# Mutating a nanobody against a Cloacibacillus cupin

The target was a cupin domain-containing protein from Cloacibacillus, possibly just one domain of it: MRRPIIKNMFREEHFTAGDRCELAEVLHPMRTALPYDSYSLSHAYVEAGGRTLPHRLIKASETYVVLSGEAVIHIDGESVSLEAGSCAVVPPGAEQFIVNRGQKKLEFLCIVTPPWSAGDEEVFQAKA

The starting nanobody, numbered sequentially along its chain, was: EVQLVESGGGLVQAGGSLRLSCVASGITSKLNNMAWYRQPPGNERDWVATIRGGFPYYADSVKGRFTVSRDNAKNTLYLQMNSLEPEDTATYYCWDQIRDIWGQGTLVTVSS

Co-folded model of the target and the binder:
Amino acid sequence: MRRPIIKNMFREEHFTAGDRCELAEVLHPMRTALPYDSYSLSHAYVEAGGRTLPHRLIKASETYVVLSGEAVIHIDGESVSLEAGSCAVVPPGAEQFIVNRGQKKLEFLCIVTPPWSAGDEEVFQAKA
Amino acid sequence: EVQLVESGGGLVQAGGSLRLSCVASGITSKLNNMAWYRQPPGNERDWVATIRGGFPYYADSVKGRFTVSRDNAKNTLYLQMNSLEPEDTATYYCWDQIRDIWGQGTLVTVSS
Repeated sequence: MRRPIIKNMFREEHFTAGDRCELAEVLHPMRTALPYDSYSLSHAYVEAGGRTLPHRLIKASETYVVLSGEAVIHIDGESVSLEAGSCAVVPPGAEQFIVNRGQKKLEFLCIVTPPWSAGDEEVFQAKA
Repeated sequence: EVQLVESGGGLVQAGGSLRLSCVASGITSKLNNMAWYRQPPGNERDWVATIRGGFPYYADSVKGRFTVSRDNAKNTLYLQMNSLEPEDTATYYCWDQIRDIWGQGTLVTVSS
């Protein structure tokens, strides 16, 4: 008998991730007893004036879904403006970072397939 | 001032166990972004295990044999290493990803 898995991202504890966004891992097969192992889902935010550090995922793609705020995402040197409702898919291996261009908190979801793993992520030092 | 000090390394026979400790002085928050790396003789550092947001992640080569954990009250990161093999011989380093700080390392030698 299958049962629904219910999580509320607003109740999850956020922490500063290696790329410097504030992040909660909402669904992950290794963390939430999720029997489906093809993706993970996190909720993230970046304060006004902030950005993530440049990073890449070697094997995984990462889909950003902007919930609120205004952003510019940088993918392998290309810049794209994002607004609430925007989705951006970053292919495996691409260098990426997201910049909060608004005056309020930038909030977004990250869907990572296959599920995010520390061994798959490379974070680069950004210029000040 | 933040410093990381590893301990617990030594000589052990193949099949044996060791527990490494990394004491993080000067940190007042939870240990949410800490990792173990190892550097085999003559090679580059390889990722071993990470605690991220309190959740452990492992390299394929150590899954099922190694366990990373933390004790926030003691500001200490642990690596429990079981079923050790000679290929696990390396200097083991603790890393604080947010502050980009490394410890000096602790040597583990696994003899056959």

All the structures and outcomes you will meet here were predicted by a model, and none was measured.

## K30S+R52K

The predicted binding call for K30S+R52K was a large loss. In the binder's CDR1, Lys30 had formed a salt bridge with target Glu13. In CDR2, Arg52 had paired with target Glu25 and leaned on Phe15 and Trp116. Serine has no charge, and lysine lacks arginine's broad, flat tip, so either could have mattered. The mutant could not be placed reliably, and the starting design remained the parent sequence, our basis for comparison.

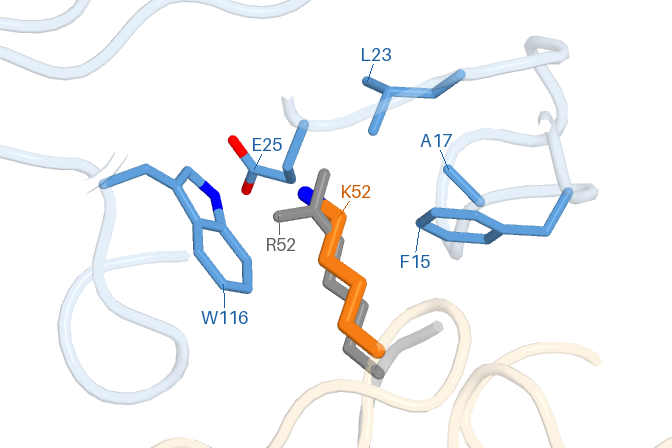
R52K is shown near target Phe15, Glu25 and Trp116, with the old side chain gray, the new one orange and target residues blue. These views use one predicted model apiece and draw its polar contacts as dashes; the text follows the consensus of the predictions, so the two can differ.

## R52G+Q97N

Mutant R52G+Q97N was predicted to be strongly affinity-lowering. Glycine removed the side chain that had reached target Glu25, Phe15 and Trp116, while asparagine shortened a CDR3 residue that had rested on target Gly18. With no dependable pose, I could only suspect the missing arginine. Neither mutation was kept.

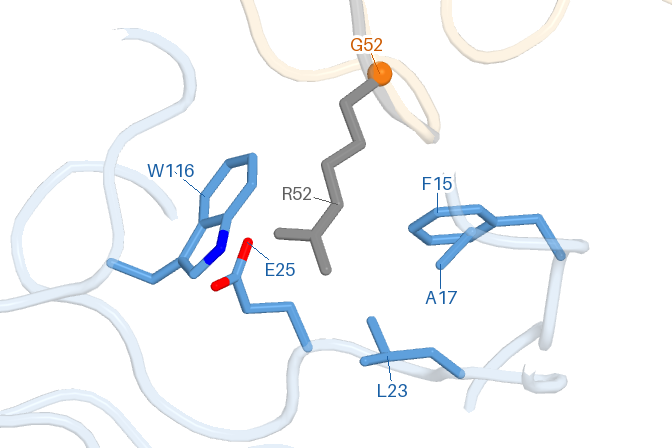
R52G is laid onto the earlier pose, beside target Phe15, Glu25 and Trp116.

## I98L+D100F

I'd call I98L+D100F a predicted winner for binding. In CDR3, Leu98 kept isoleucine's backbone hydrogen bond to target Arg20, though not its contact with Thr16. Binder Asp100 had only grazed target Gln125, whereas Phe100 lay against Leu53, Val123, Phe124 and Gln125. Binder Gln97 also reached target Val123. A ring plausibly suited this largely hydrophobic patch better than a carboxylate, although the mutations were not separated. Both entered the parent sequence.

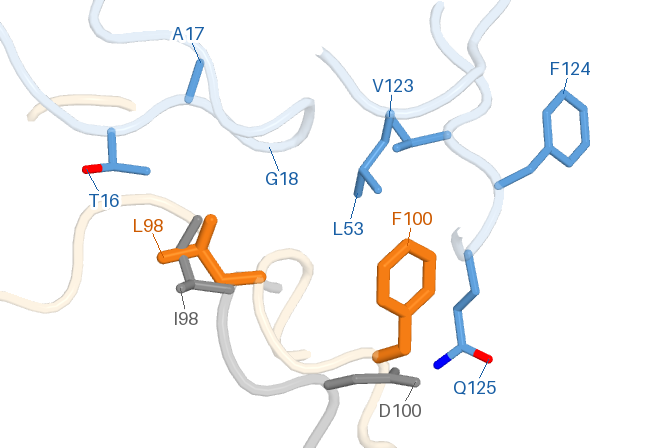
I98L+D100F is shown with target Thr16, Leu53, Val123, Phe124 and Gln125.

## N33H+G53F

For N33H+G53F, the computed call was a large loss of binding. The binder's Asn33, in CDR1, had hydrogen-bonded to the backbone of target Thr16 and Gly18, and its Gly53, in CDR2, had brushed Phe15 and Arg31. Both replacements added rings, and no credible complex emerged to show whether either fitted. The parent sequence stood.

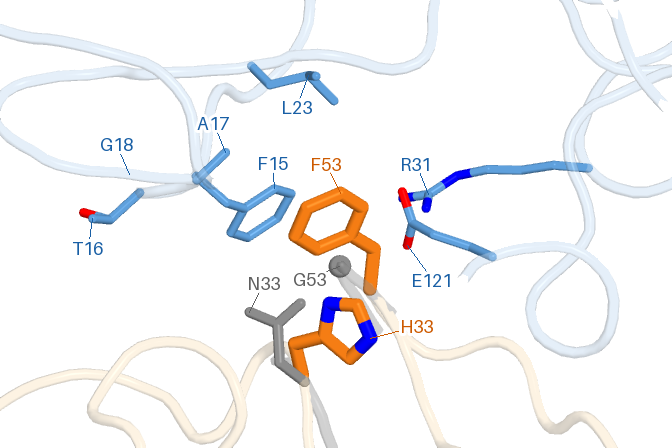
N33H+G53F is shown with target Phe15, Thr16, Gly18 and Arg31.

## N32D+N33Y

The model marked N32D+N33Y as affinity-lowering. Binder Asn32 had sat against target Phe15, but Asp32 only skimmed Phe15 and Thr16. Binder Tyr33 gave up asparagine's backbone hydrogen bonds, instead touching target Gly18 and bonding to Glu121, while binder Leu98 picked up Thr16. I inferred that the new contacts did not repay the lost ones. The mutant was set aside.

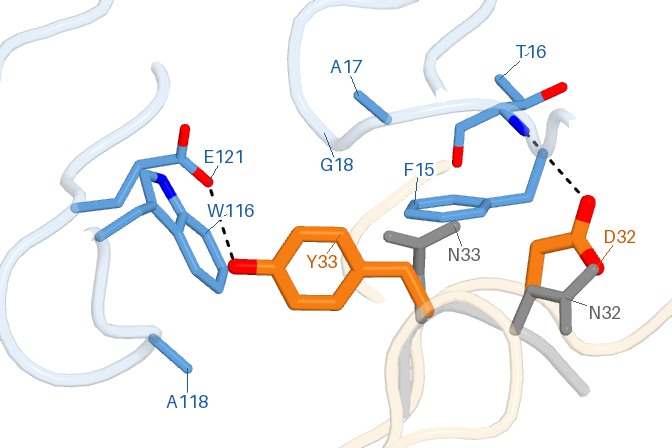
N32D+N33Y is shown with target Phe15, Thr16, Gly18 and Glu121.

## G53F+Q97Y

I'd count G53F+Q97Y as a winner for predicted binding. Where glycine had offered almost nothing, binder Phe53 nestled among target Phe15, Ala17, Leu23 and Trp116, and its backbone hydrogen-bonded to Arg31. Binder Tyr97 kept glutamine's contact with target Val123.

The pose also shifted. Binder Arg52 left target Phe15 and Glu25 for a salt bridge with Glu121, Leu98 gained target Thr16 and Leu53, and Asn33 lost its bond to target Gly18. Filling a hydrophobic hollow was the likeliest benefit, but the credit belonged to the pair, and both joined the parent sequence. Since G53F had fared badly alongside N33H, its partner evidently mattered.

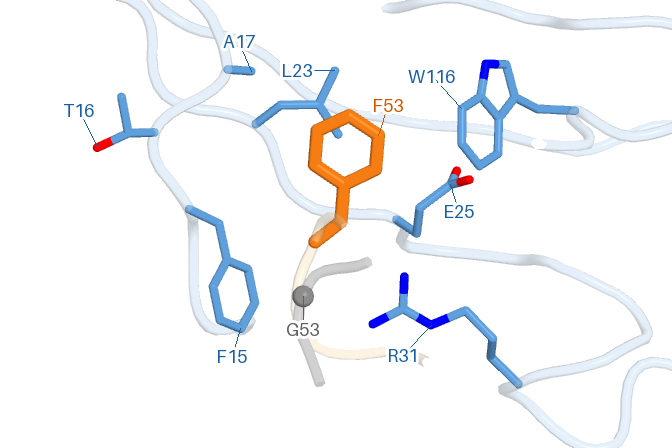
G53F is shown among target Phe15, Ala17, Leu23, Arg31 and Trp116.

## N32Y+G54D

The binding prediction for N32Y+G54D was a steep loss. Binder Asn32 had touched target Phe15, and Gly54 had lightly met Phe15 and Arg31. You might expect tyrosine to stack on the phenylalanine and aspartate to pair with the arginine, but no trustworthy pose appeared. Crowding or a strained CDR2 turn might have been responsible. Neither change was retained.

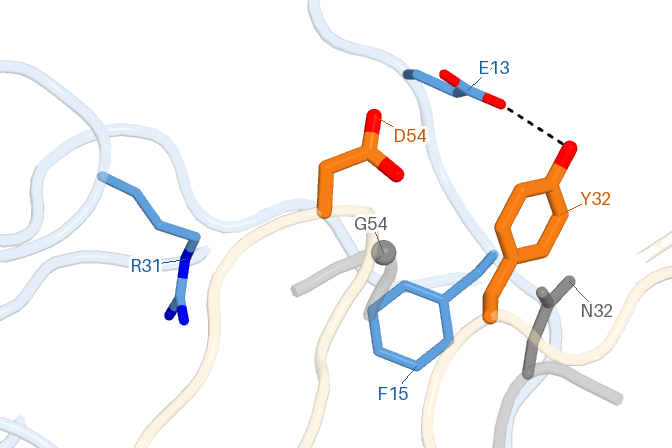
N32Y+G54D is shown near target Glu13, Phe15 and Arg31.

## N32M+Y97Q

Mutant N32M+Y97Q came out as affinity-lowering in the model. Binder Met32 still touched target Phe15, and the restored Gln97 met target Leu53 as well as Val123. Elsewhere, binder Tyr57 gained target Met30, and binder Trp95 gained Val123. However, the binder's Arg52 swung from target Glu121 back to Glu25, and its Phe53 lost Ala17 and Trp116. Perhaps Asn32, Tyr97 or both had helped seat that ring. The parent sequence kept them.

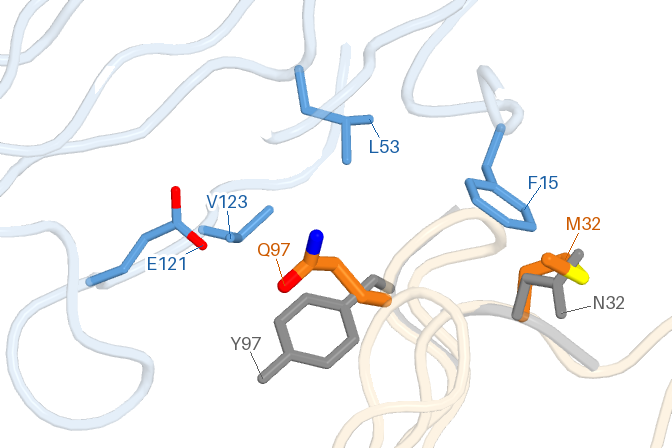
N32M+Y97Q is shown with target Phe15, Leu53, Glu121 and Val123.

## F55R+Y97P

I'd call F55R+Y97P a heavy loser for predicted binding. In CDR2, Phe55 had rested on target Met30 and Arg31, so arginine there risked putting like charges together. Proline removed the binder ring that had covered target Val123 and restricted the CDR3 backbone. Without a reliable pose, both explanations remained conjecture, and the mutant was dropped.

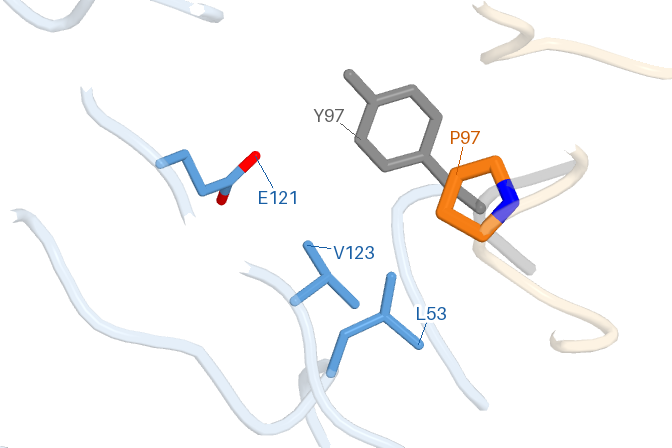
Y97P is laid onto the earlier pose, near target Leu53, Glu121 and Val123.

## Y97F+L98Y

The computed binding call for Y97F+L98Y was a large loss. Binder Tyr97, against target Val123, lost only its hydroxyl. Binder Leu98, which had fitted against target Thr16, Ala17 and Leu53, became a much larger ring. The model found no convincing placement, and I suspected crowding at position 98. The parent sequence was unchanged.

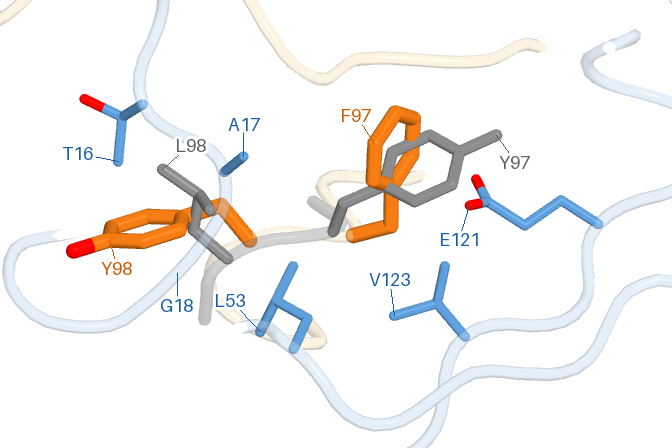
Y97F+L98Y is shown with target Thr16, Ala17, Leu53 and Val123.

## F53G+L98I

F53G+L98I was predicted to be sharply affinity-lowering. Both mutations restored starting residues. Glycine withdrew the binder's ring from target Phe15, Ala17, Leu23 and Trp116, and isoleucine moved a branch point beside target Thr16, Ala17 and Leu53. No dependable complex formed. The starting design had docked with these same residues, so their effect apparently depended on the rest of the binder. Neither reversion was kept.

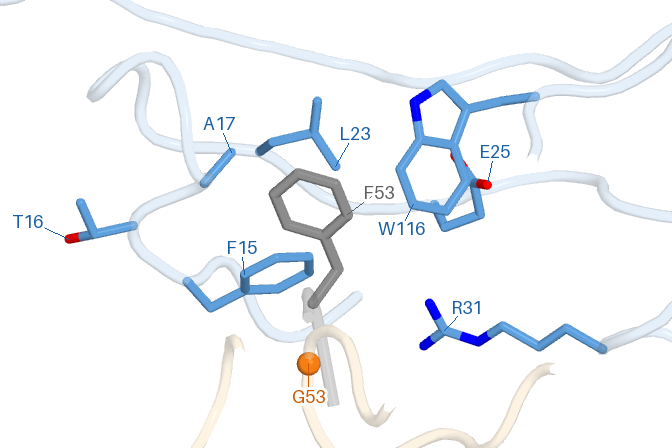
F53G is shown among target Phe15, Ala17, Leu23 and Trp116.

## N33T+L98Y

I'd rate N33T+L98Y a big loser for modelled binding. Threonine may have been too short to keep binder Asn33's hydrogen bond to the target's Thr16 backbone, and tyrosine again added bulk where Leu98 had met target Thr16, Ala17 and Leu53. As with the previous Tyr98 mutant, the pose was unresolved, so I could not judge Thr33 by itself. The parent sequence held.

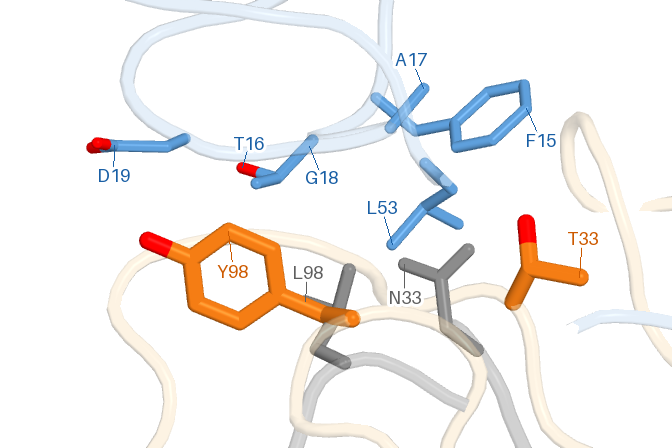
N33T+L98Y is shown with target Thr16, Ala17 and Leu53.

## N33Q+R52F

For N33Q+R52F, the predicted call was a large drop in binding. Glutamine kept binder Asn33's amide but lengthened its reach, possibly spoiling the bond to the target's Thr16 backbone. Phenylalanine could not replace binder Arg52's salt bridge with target Glu121. The mutant had no reliable pose to distinguish these effects, and it was discarded.

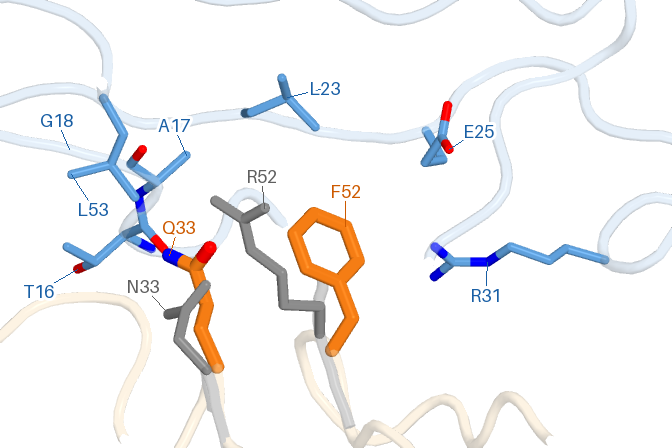
N33Q+R52F is laid onto the earlier pose, near target Thr16, Gly18, Glu25 and Arg31.

## F53Y+Y97W

The model classed F53Y+Y97W as strongly affinity-lowering, although both positions stayed aromatic. Tyrosine added a hydroxyl to the binder ring lodged among target Phe15, Ala17, Leu23 and Trp116, and tryptophan enlarged the one on target Val123. A buried hydroxyl or excess bulk could have been costly, but the uncertain docking could not tell us. Neither was adopted.

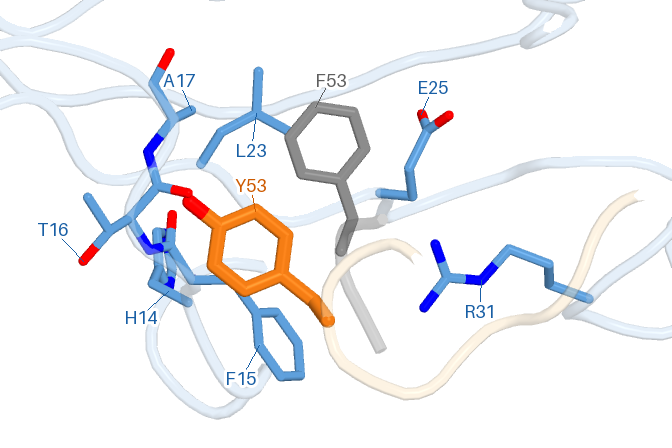
F53Y is laid onto the earlier pose, beside target Phe15, Ala17, Leu23 and Arg31.

## Y57R+F100L

I'd call Y57R+F100L a major loser for predicted binding. In CDR2, Tyr57 had hydrogen-bonded to target Arg31 and lain on Trp116 and Ala118. In a shifted pose, Arg57 instead met target Ala118, Gly119 and Glu121, while binder Leu100 touched Ala126 in place of Phe124 and Gln125. Binder Trp47 lost target Ala118 and Gly119, and Thr50 lost Ala118. New contacts, from binder Asn33, Tyr37 and Arg52 to target Leu53, Gln125 and Val123 respectively, seemingly could not compensate. The parent sequence kept both rings.

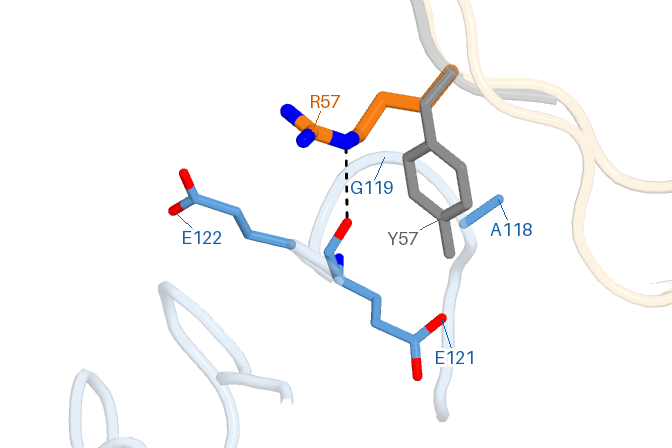
Y57R is shown with the old binder laid onto the new pose, near target Ala118, Gly119 and Glu121.

## Y97F+L98M

The modelled binding call for Y97F+L98M was a loss. Binder Phe97 still covered target Val123, and Met98 kept leucine's contacts with target Thr16, Ala17 and Leu53 while adding Gly18. Binder Asn32 lost target Phe15, but the contacts did not clearly explain the decline. With Phe97 common to both mutants, flexible methionine was better tolerated at position 98 than tyrosine had been. Still, the parent sequence stayed.

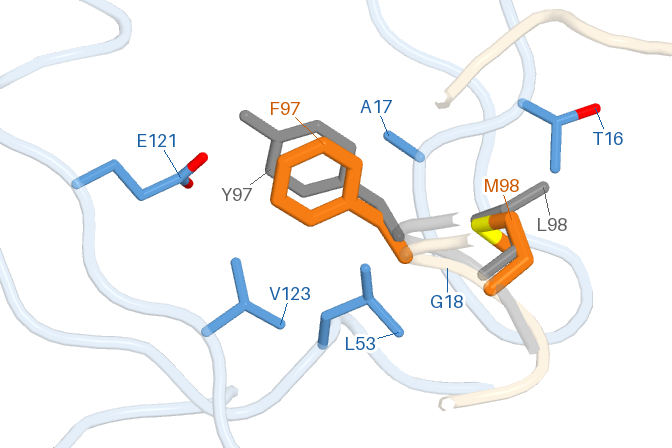
Y97F+L98M is shown with target Thr16, Ala17, Gly18, Leu53 and Val123.

## G54S+Y57H

Mutant G54S+Y57H was computed to be severely affinity-lowering. Serine added a side chain where binder Gly54 had skirted target Phe15 and Arg31. Histidine, shorter than binder Tyr57, may have been unable to reach target Arg31 while covering Trp116 and Ala118. No pose was firm enough to check, and the mutant was not kept.

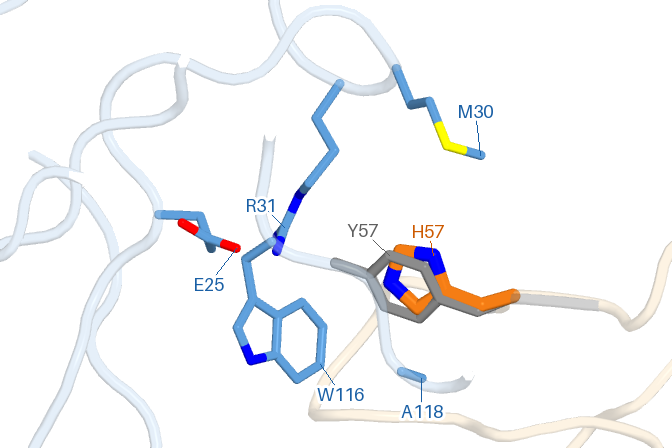
Y57H is laid onto the earlier pose, near target Arg31, Trp116 and Ala118.

## G53F+Q97Y+I98L+D100F

The best design carried these four mutations. It was predicted to bind far better than the start, with moderate confidence in its interface.

Its sequence was: EVQLVESGGGLVQAGGSLRLSCVASGITSKLNNMAWYRQPPGNERDWVATIRFGFPYYADSVKGRFTVSRDNAKNTLYLQMNSLEPEDTATYYCWDYLRFIWGQGTLVTVSS

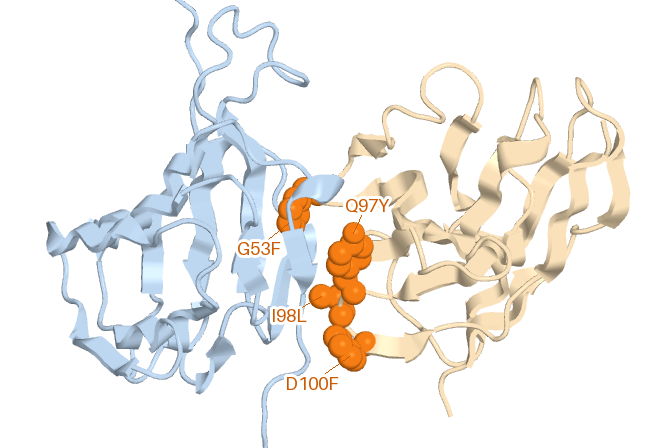
The final complex is shown with the target pale blue, the binder pale orange and the side chains that differ from the start as orange spheres.

So what did this target want? The predictions favored hydrophobic side chains of well-matched size. In CDR2, that meant Phe53 among target Phe15, Ala17, Leu23 and Trp116, Phe55 on target Met30 and Arg31, and Tyr57 on target Trp116 and Ala118, with a hydrogen bond to Arg31. In CDR3, it meant Tyr97 on target Val123, Leu98 against target Thr16, Ala17 and Leu53, and Phe100 on target Phe124 and Gln125.

Around these, the predictions favored binder Arg52 paired with a target glutamate, finally Glu121, and small neutral amides in CDR1: Asn32 against target Phe15 and Asn33 bonding to the target's Thr16 backbone. Binder Trp47 and Thr50 covered target Ala118.

They disfavored mutants that replaced the binder's Asn32, Asn33, Arg52 or Gly54, put arginine in place of its CDR2 rings at 55 or 57, or enlarged Leu98 to tyrosine. Because the mutations always came in pairs, take these as leanings of the model rather than rules for single residues.